The target was hydrogenase maturation factor HypA from Nitrospirota.

Target sequence: MHEVSIAQGLLDIAIEHCKKGGYQRIESISVKIGKASGVVPDSLLFAFETLKIGTIAEKASLTINEIKVSGYCKNCECRFSVEEAYVLECQKCGSTQLVIETGRELNIDEMEVF

Starting minibinder: QRYAELIRRAIAAFRERIDPDGEPWPDASAREEDGVVVVEVVIVRIPRDGDRARLRFDYATFRFPLQ

Computed backbone of the complex, before any changes:
């Protein structure tokens, strides 16, 4: 359900912009999926392959780019980038006042259309 | 909309930063968070000519103090 709903949303956005541009078919879609998004890439791909059937994206390929969690600490302004799906506190000062700048993406990066 | 001017400023600043080709399609939304207005902007670059295109989606976040 979760990845299916996300895949449907991404597909709808792709179709919308393809049509707005005056194009007829989608050849490829590249998406950014943050590691903190809670989305499993293989599950998203499986959902996309099912949902695209019967649409102008039926023959489109999907490329998933996983994005690391990064940001900065509001207290000391140090920046971080981690491999984990989350960050709980600043490693320099221990503050929990963090700004997450990347790692929560669920969006289209680019697409090829004709 | 309450934040319309901040949205216009954020879109203008982002367009200047990326200097997009073609006829870009901007969109944005704003929310309040921790005493600031957070404006999230997307710009879609759509080439002007050809029977094929590579649409590019660029994203940025801008923060403005409430005062």
């Amino acid at each position: 359900m979760h990845e299916v709903s996300i895949a449907q949303g991404l597909l709808d956005i792709a179709i919308e912009h393809c049509k707005k541009g005056g194009y007829q078919r989608i050849e490829s879609i590249s998406v950014k999926i943050g590691k903190a998004s809670g989305v499993v890439p293989d599950s998203l791909l499986f959902a996309f392959e099912t949902l695209k059937i019967g649409t102008i994206a039926e023959k489109a390929s999907l490329t998933i780019n996983e994005i690391k969690v990064s940001g900065y600490c509001k207290n000391c302004e140090c920046r971080f980038s981690v491999e984990e799906a989350y960050v709980l506190e600043c490693q320099k000062c221990g503050s929990t006042q963090l700004v997450i700048e990347t790692g929560r993406e669920l969006n289209i990066d680019e697409m090829e259309v004709f | 909309q309450r934040y319309a001017e901040l949205i216009r400023r954020a879109i203008a600043a982002f367009r200047e930063r990326i200097d997009p080709d073609g006829e870009p399609w901007p969109d944005a939304s704003a929310r309040e968070e921790d005493g600031v207005v957070v404006v999230e902007v997307v710009i879609v670059r759509i080439p002007r000519d050809g029977d094929r295109a590579r649409l590019r989606f660029d994203y940025a976040t801008f923060r403005f103090p409430l005062q």

All structures and binding outcomes here were computed from modelled interfaces, not measured.

## Candidate 1

Following F57R, the binder was predicted to bind far more weakly than the starting design, which remained the reference. On binder strand 3, F57 had rested against target H17, I108, D109 and M111, with a backbone hydrogen bond to D109. Arginine left no reliable binding mode, probably because its charge suited this partly hydrophobic patch poorly.

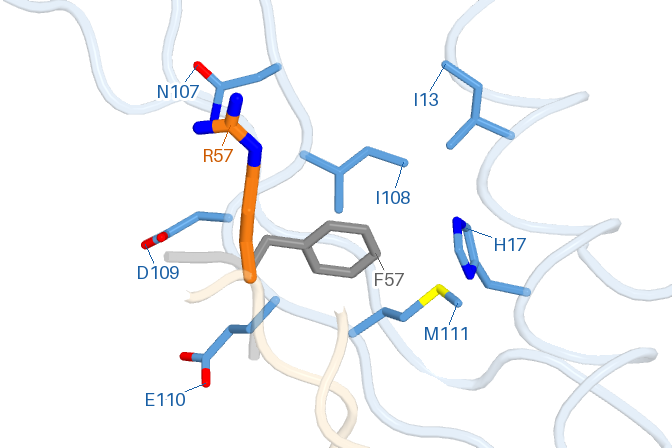
F57R near target H17, I108 and M111, with the old side chain gray, the new one orange and target residues blue. Throughout, dashed lines are the polar contacts of just the one model drawn; the text counts only contacts that most of the models share.

## Candidate 2

For E33R+F64Y, the computed effect on complex formation was negligible, and neither swap was kept. Binder positions 33 and 64, on strands 1 and 3, made no lasting contact with the target before or after.

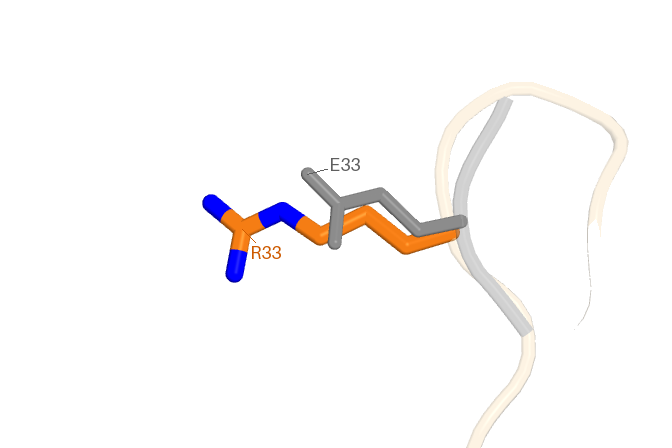
E33R, with the old binder laid onto the new pose and no target residue close enough to draw.

## Candidate 3

The L55W+F57E variant was expected to lose much of the reference's affinity and was dropped. Binder L55, on strand 3, had touched target H17 and M111 and paired with the M111 backbone. The variant could not be placed with confidence. Tryptophan may have crowded that site, while glutamate put a charge where the binder's F57 ring had been, beside acidic target D109.

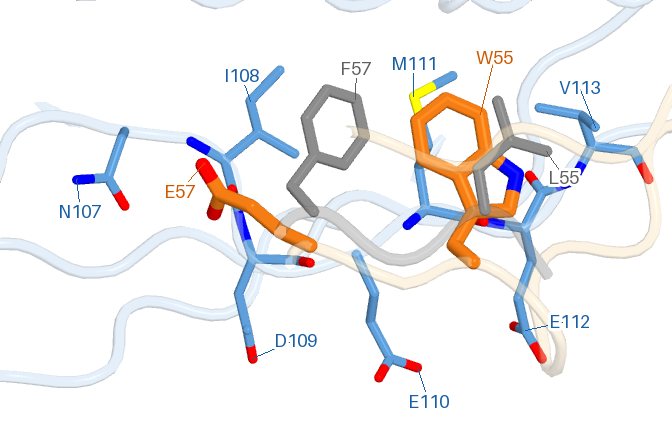
L55W+F57E laid onto the earlier design's pose, beside target N107 through V113.

## Candidate 4

According to the prediction, D34Q+F57I bound far worse than the reference, with no dependable pose, and was discarded. Binder D34 lay in a loop without steady target contact, so suspicion fell on position 57. Isoleucine is hydrophobic, but its branched shape may not have replaced a flat ring against target H17 and M111.

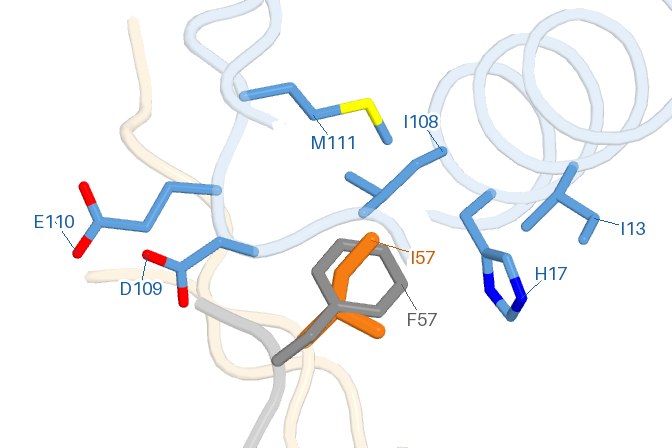
F57I beside target I13, H17, I108 and M111.

## Candidate 5

Following R54H+F57L, predicted binding was far weaker, and the reference stood. Binder R54, on strand 3, had formed salt bridges with target E110 and E112, which a shorter, mostly neutral histidine would struggle to keep. Leucine also removed the binder's ring at 57. No convincing complex emerged, and either swap could have been responsible.

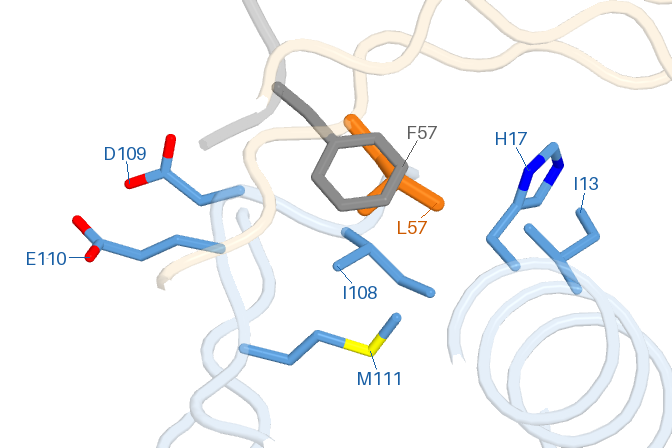
F57L beside target H17, I108, D109 and M111.

## Candidate 6

P24V+P26A made little difference to modelled complex formation and was not adopted. Both prolines sat on binder strand 1, and neither they nor their replacements steadily engaged the target.

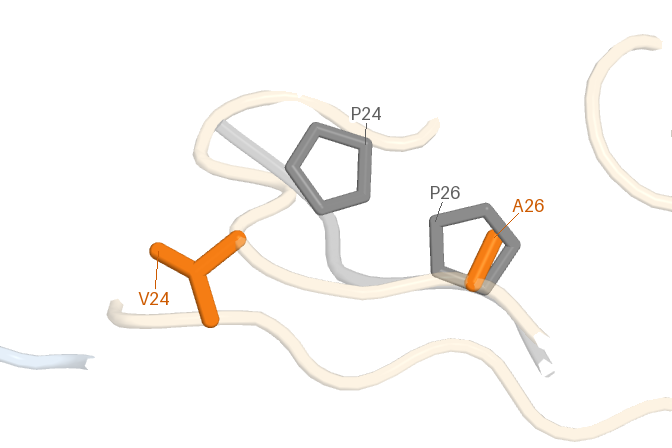
P24V+P26A, with the old binder laid onto the new pose and no target residue within drawing range.

## Candidate 7

The R52F+L55Y variant was predicted to lose affinity heavily and was set aside. Binder loop residue R52 had formed a salt bridge with target E27 and leaned on target F114. Phenylalanine could not supply that charge, and tyrosine at binder 55 may have been too bulky beside target H17 and M111. The pose became uncertain, and the two effects could not be separated.

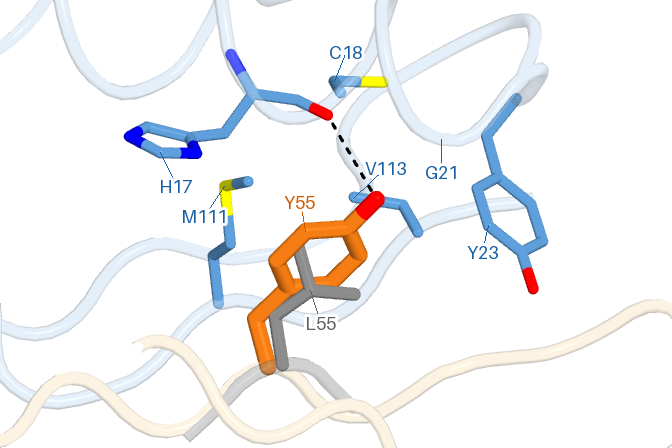
L55Y among target H17, Y23, M111 and V113.

## Candidate 8

According to the prediction, F57N+R63V bound far worse than the reference and was rejected. Binder R63, on strand 3, had no stable target contact. The lack of a reliable pose therefore more likely arose from small, polar asparagine failing to cover target I108 and M111 as phenylalanine had.

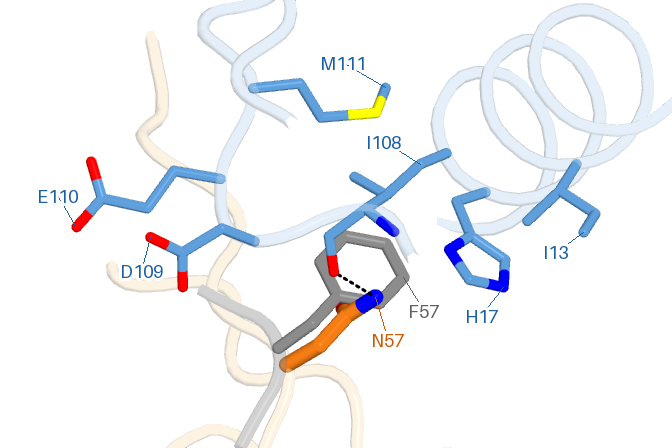
F57N beside target H17, I108 and M111.

## Candidate 9

Following I7R+I18L, the binder was predicted to bind more strongly and became the new reference. Both positions lay on binder helix 1, with no persistent target contact before or after. The contacts did not explain the gain, and neither swap could be credited alone.

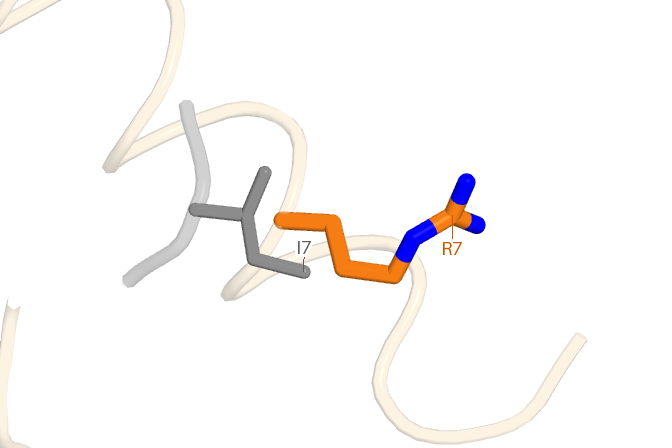
I7R, with no target residue near enough to show.

## Candidate 10

For W25K+L55E, the computed consequence was a large loss of binding, and the swaps were dropped. Binder W25, on strand 1, had lain against target K20, and binder L55 against target H17, M111 and V113. No trustworthy pose remained. Lysine may have repelled target K20, and glutamate would have been costly to bury against nonpolar side chains.

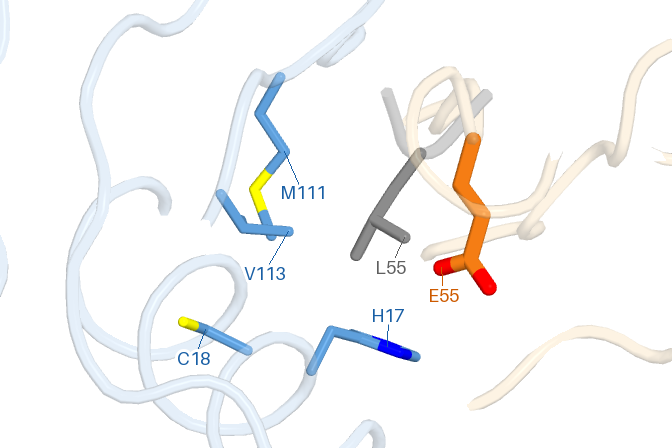
L55E beside target H17, C18, M111 and V113.

## Candidate 11

The I46V+F64Y variant was expected to gain affinity and became the reference, retaining I7R+I18L. Binder loop residue I46 had touched target G21, whereas valine made no steady contact, and position 64 stayed out of the interface. Binder W25 gained contact with target H17 and G21, while binder V44 lost its hold on H17. The smaller valine may have made room for the tryptophan, although I46V was never tested alone.

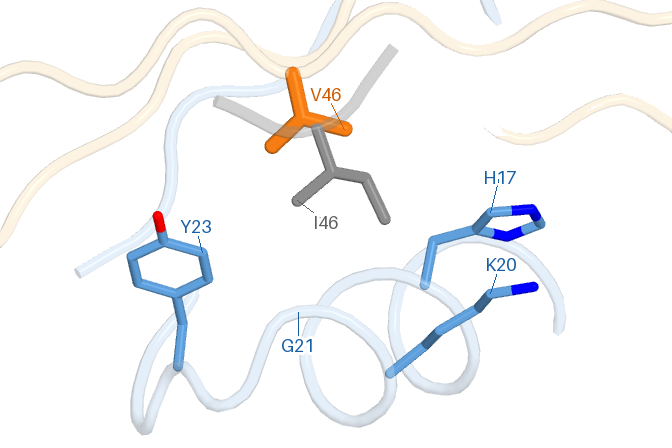
I46V near target H17, K20, G21 and Y23.

## Candidate 12

According to the prediction, A60E bound far worse than the reference and was not kept. Neither side chain at this binder strand 3 position steadily touched the target. Binder V44 and L55 even regained contact with target H17 and V113, respectively, so the contacts left the loss unexplained.

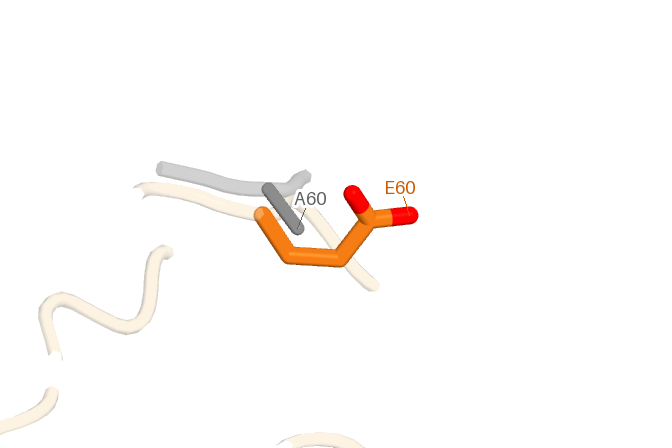
A60E, with no target residue close enough to draw.

## Candidate 13

Following A53S, modelled binding was far weaker, so alanine stayed. On binder strand 3, A53 had nestled against target Y23. Serine kept the backbone hydrogen bond to target V113 but lost that packing, and the pose shifted. Binder R52 lost its salt bridge to target E27, and binder R54 and L55 stopped packing against target E112 and H17, respectively. A polar hydroxyl apparently fitted poorly where a methyl group had met the aromatic residue.

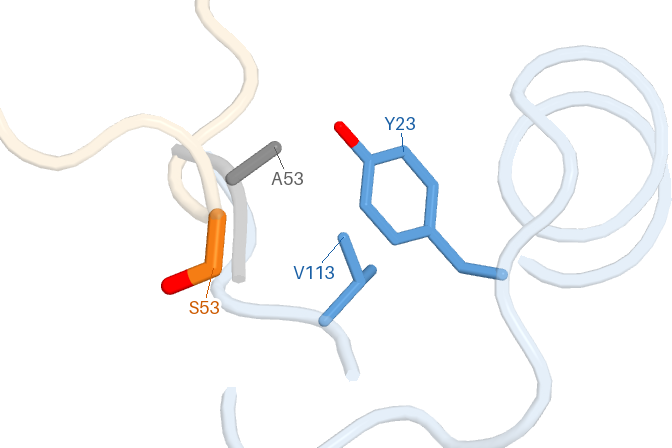
A53S beside target Y23 and V113.

## Candidate 14

R31Y left computed complex formation about the same and was not carried forward. Neither arginine nor tyrosine at this binder strand 1 position held a contact with the target.

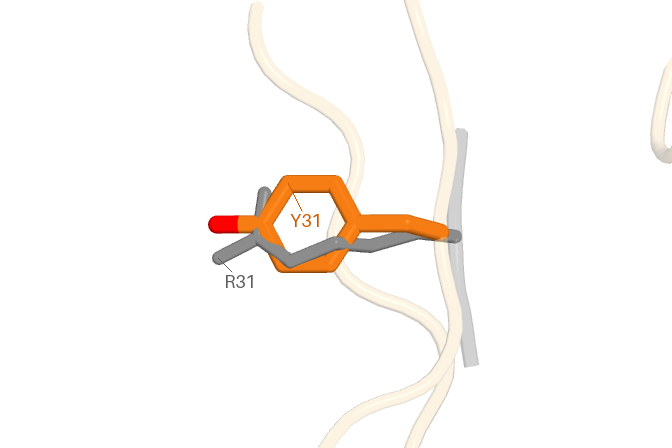
R31Y, with no target residue within drawing range.

## Candidate 15

The R52K+Y59F variant was predicted to lose a great deal of affinity and was discarded. Lysine kept the charge at binder 52 but not the contacts with target E27 and F114. On binder strand 3, phenylalanine at 59 still touched target N107 but lost both the packing on target I108 and the hydrogen bond to its backbone. Binder L55 also left target H17, binder V44 returned to it, and binder D27 approached the like-charged target E16. Arginine's reach, tyrosine's hydroxyl or both probably mattered.

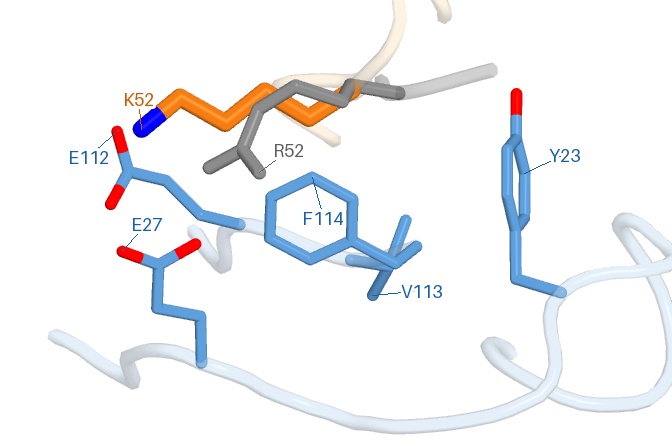
R52K near target Y23, E27 and F114.

## Candidate 16

According to the prediction, P24V bound better than the reference and replaced it. Binder position 24 still made no steady target contact, but binder loop residue R48 gained a hydrogen bond to the backbone of target G21, suggesting an indirect adjustment. P24V+P26A had been neutral in the starting design, so the benefit may have depended on keeping P26 or on the swaps adopted since.

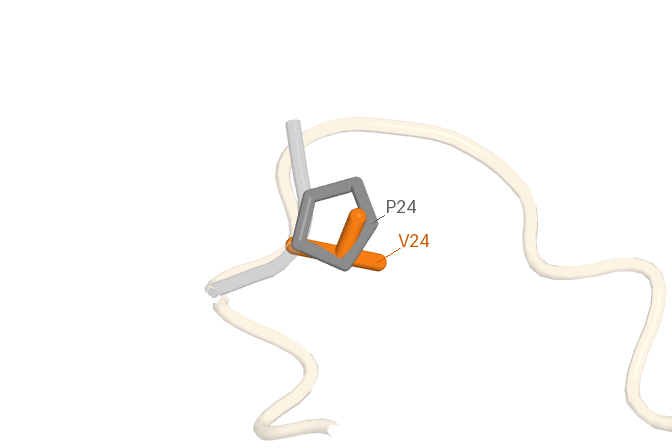
P24V, with no target residue near enough to show.

## Candidate 17

Following F57H, the binder was predicted to bind far more weakly, and phenylalanine was retained. Histidine offered a flat ring, yet gave no reliable pose. Being smaller and more polar, it probably could not reproduce the packing against target H17, I108 and M111.

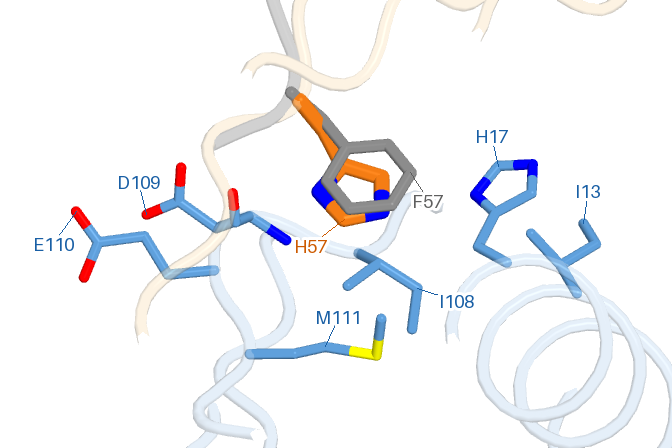
F57H beside target I13, H17, I108 and M111.

## Candidate 18

For R48A, the modelled consequence was a loss of binding, and the reference stood. Binder R48 had hydrogen-bonded to target Y23 and the target G21 backbone while lying against Y23. Alanine, short and without side-chain hydrogen-bond donors, kept none of these contacts, which plausibly explained the loss.

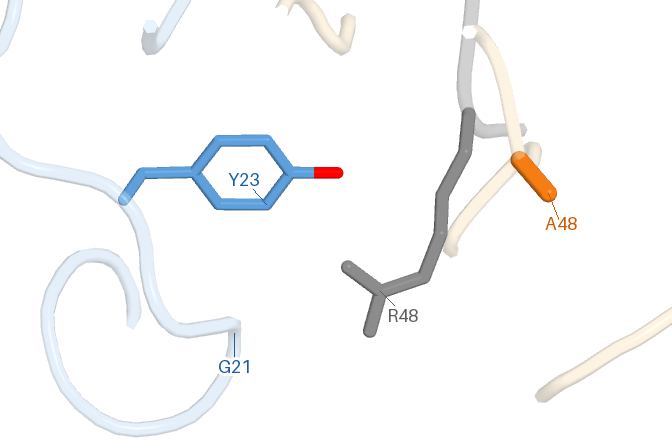
R48A beside target G21 and Y23.

## The final design

The best design was candidate 16, carrying I7R+I18L+P24V+I46V+F64Y. It was predicted to bind far better than the start, with a confidently modelled interface.

Final sequence: QRYAELRRRAIAAFRERLDPDGEVWPDASAREEDGVVVVEVVIVRVPRDGDRARLRFDYATFRYPLQ

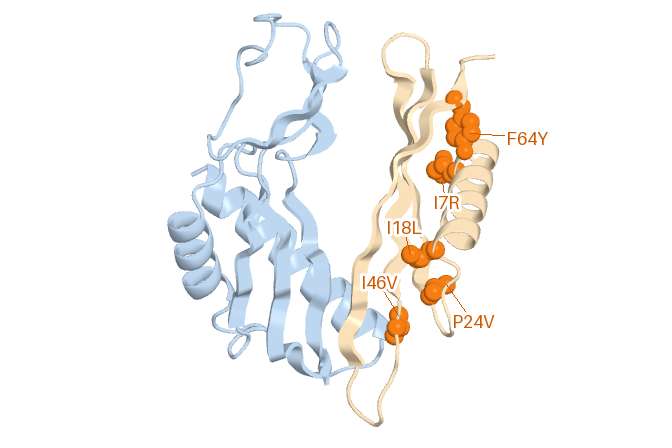
The final complex, with the target pale blue, the binder pale orange and side chains that differ from the start as orange spheres.

## What the predictions favored

The predictions favored a binder strand paired with the target's C-terminal strand, through backbone hydrogen bonds from binder 53, 55 and 57 to target V113, M111 and D109. Binder 57 appeared to need a large, nonpolar aromatic ring, since every variant lacking phenylalanine fared far worse, and binder 53 preferred small, nonpolar alanine to serine. On the evidence of paired swaps only, the binder also did best with medium-sized, hydrophobic L55, hydrogen-bonding Y59, and arginines at 52 and 54 facing target E27, E110 and E112.

Beside that strand, the favored binder laid aromatic W25 against the target helix at H17, K20 and G21, and reached target G21 and Y23 with the long hydrogen-bond donor R48. The predictions argued against replacing binder F57, shortening R48 to alanine, placing glutamate at 60 and, less certainly, adding bulk or charge at 55. Even conservative swaps in the contacting strand were costly, and every predicted gain came from positions at the edge of the interface or outside it.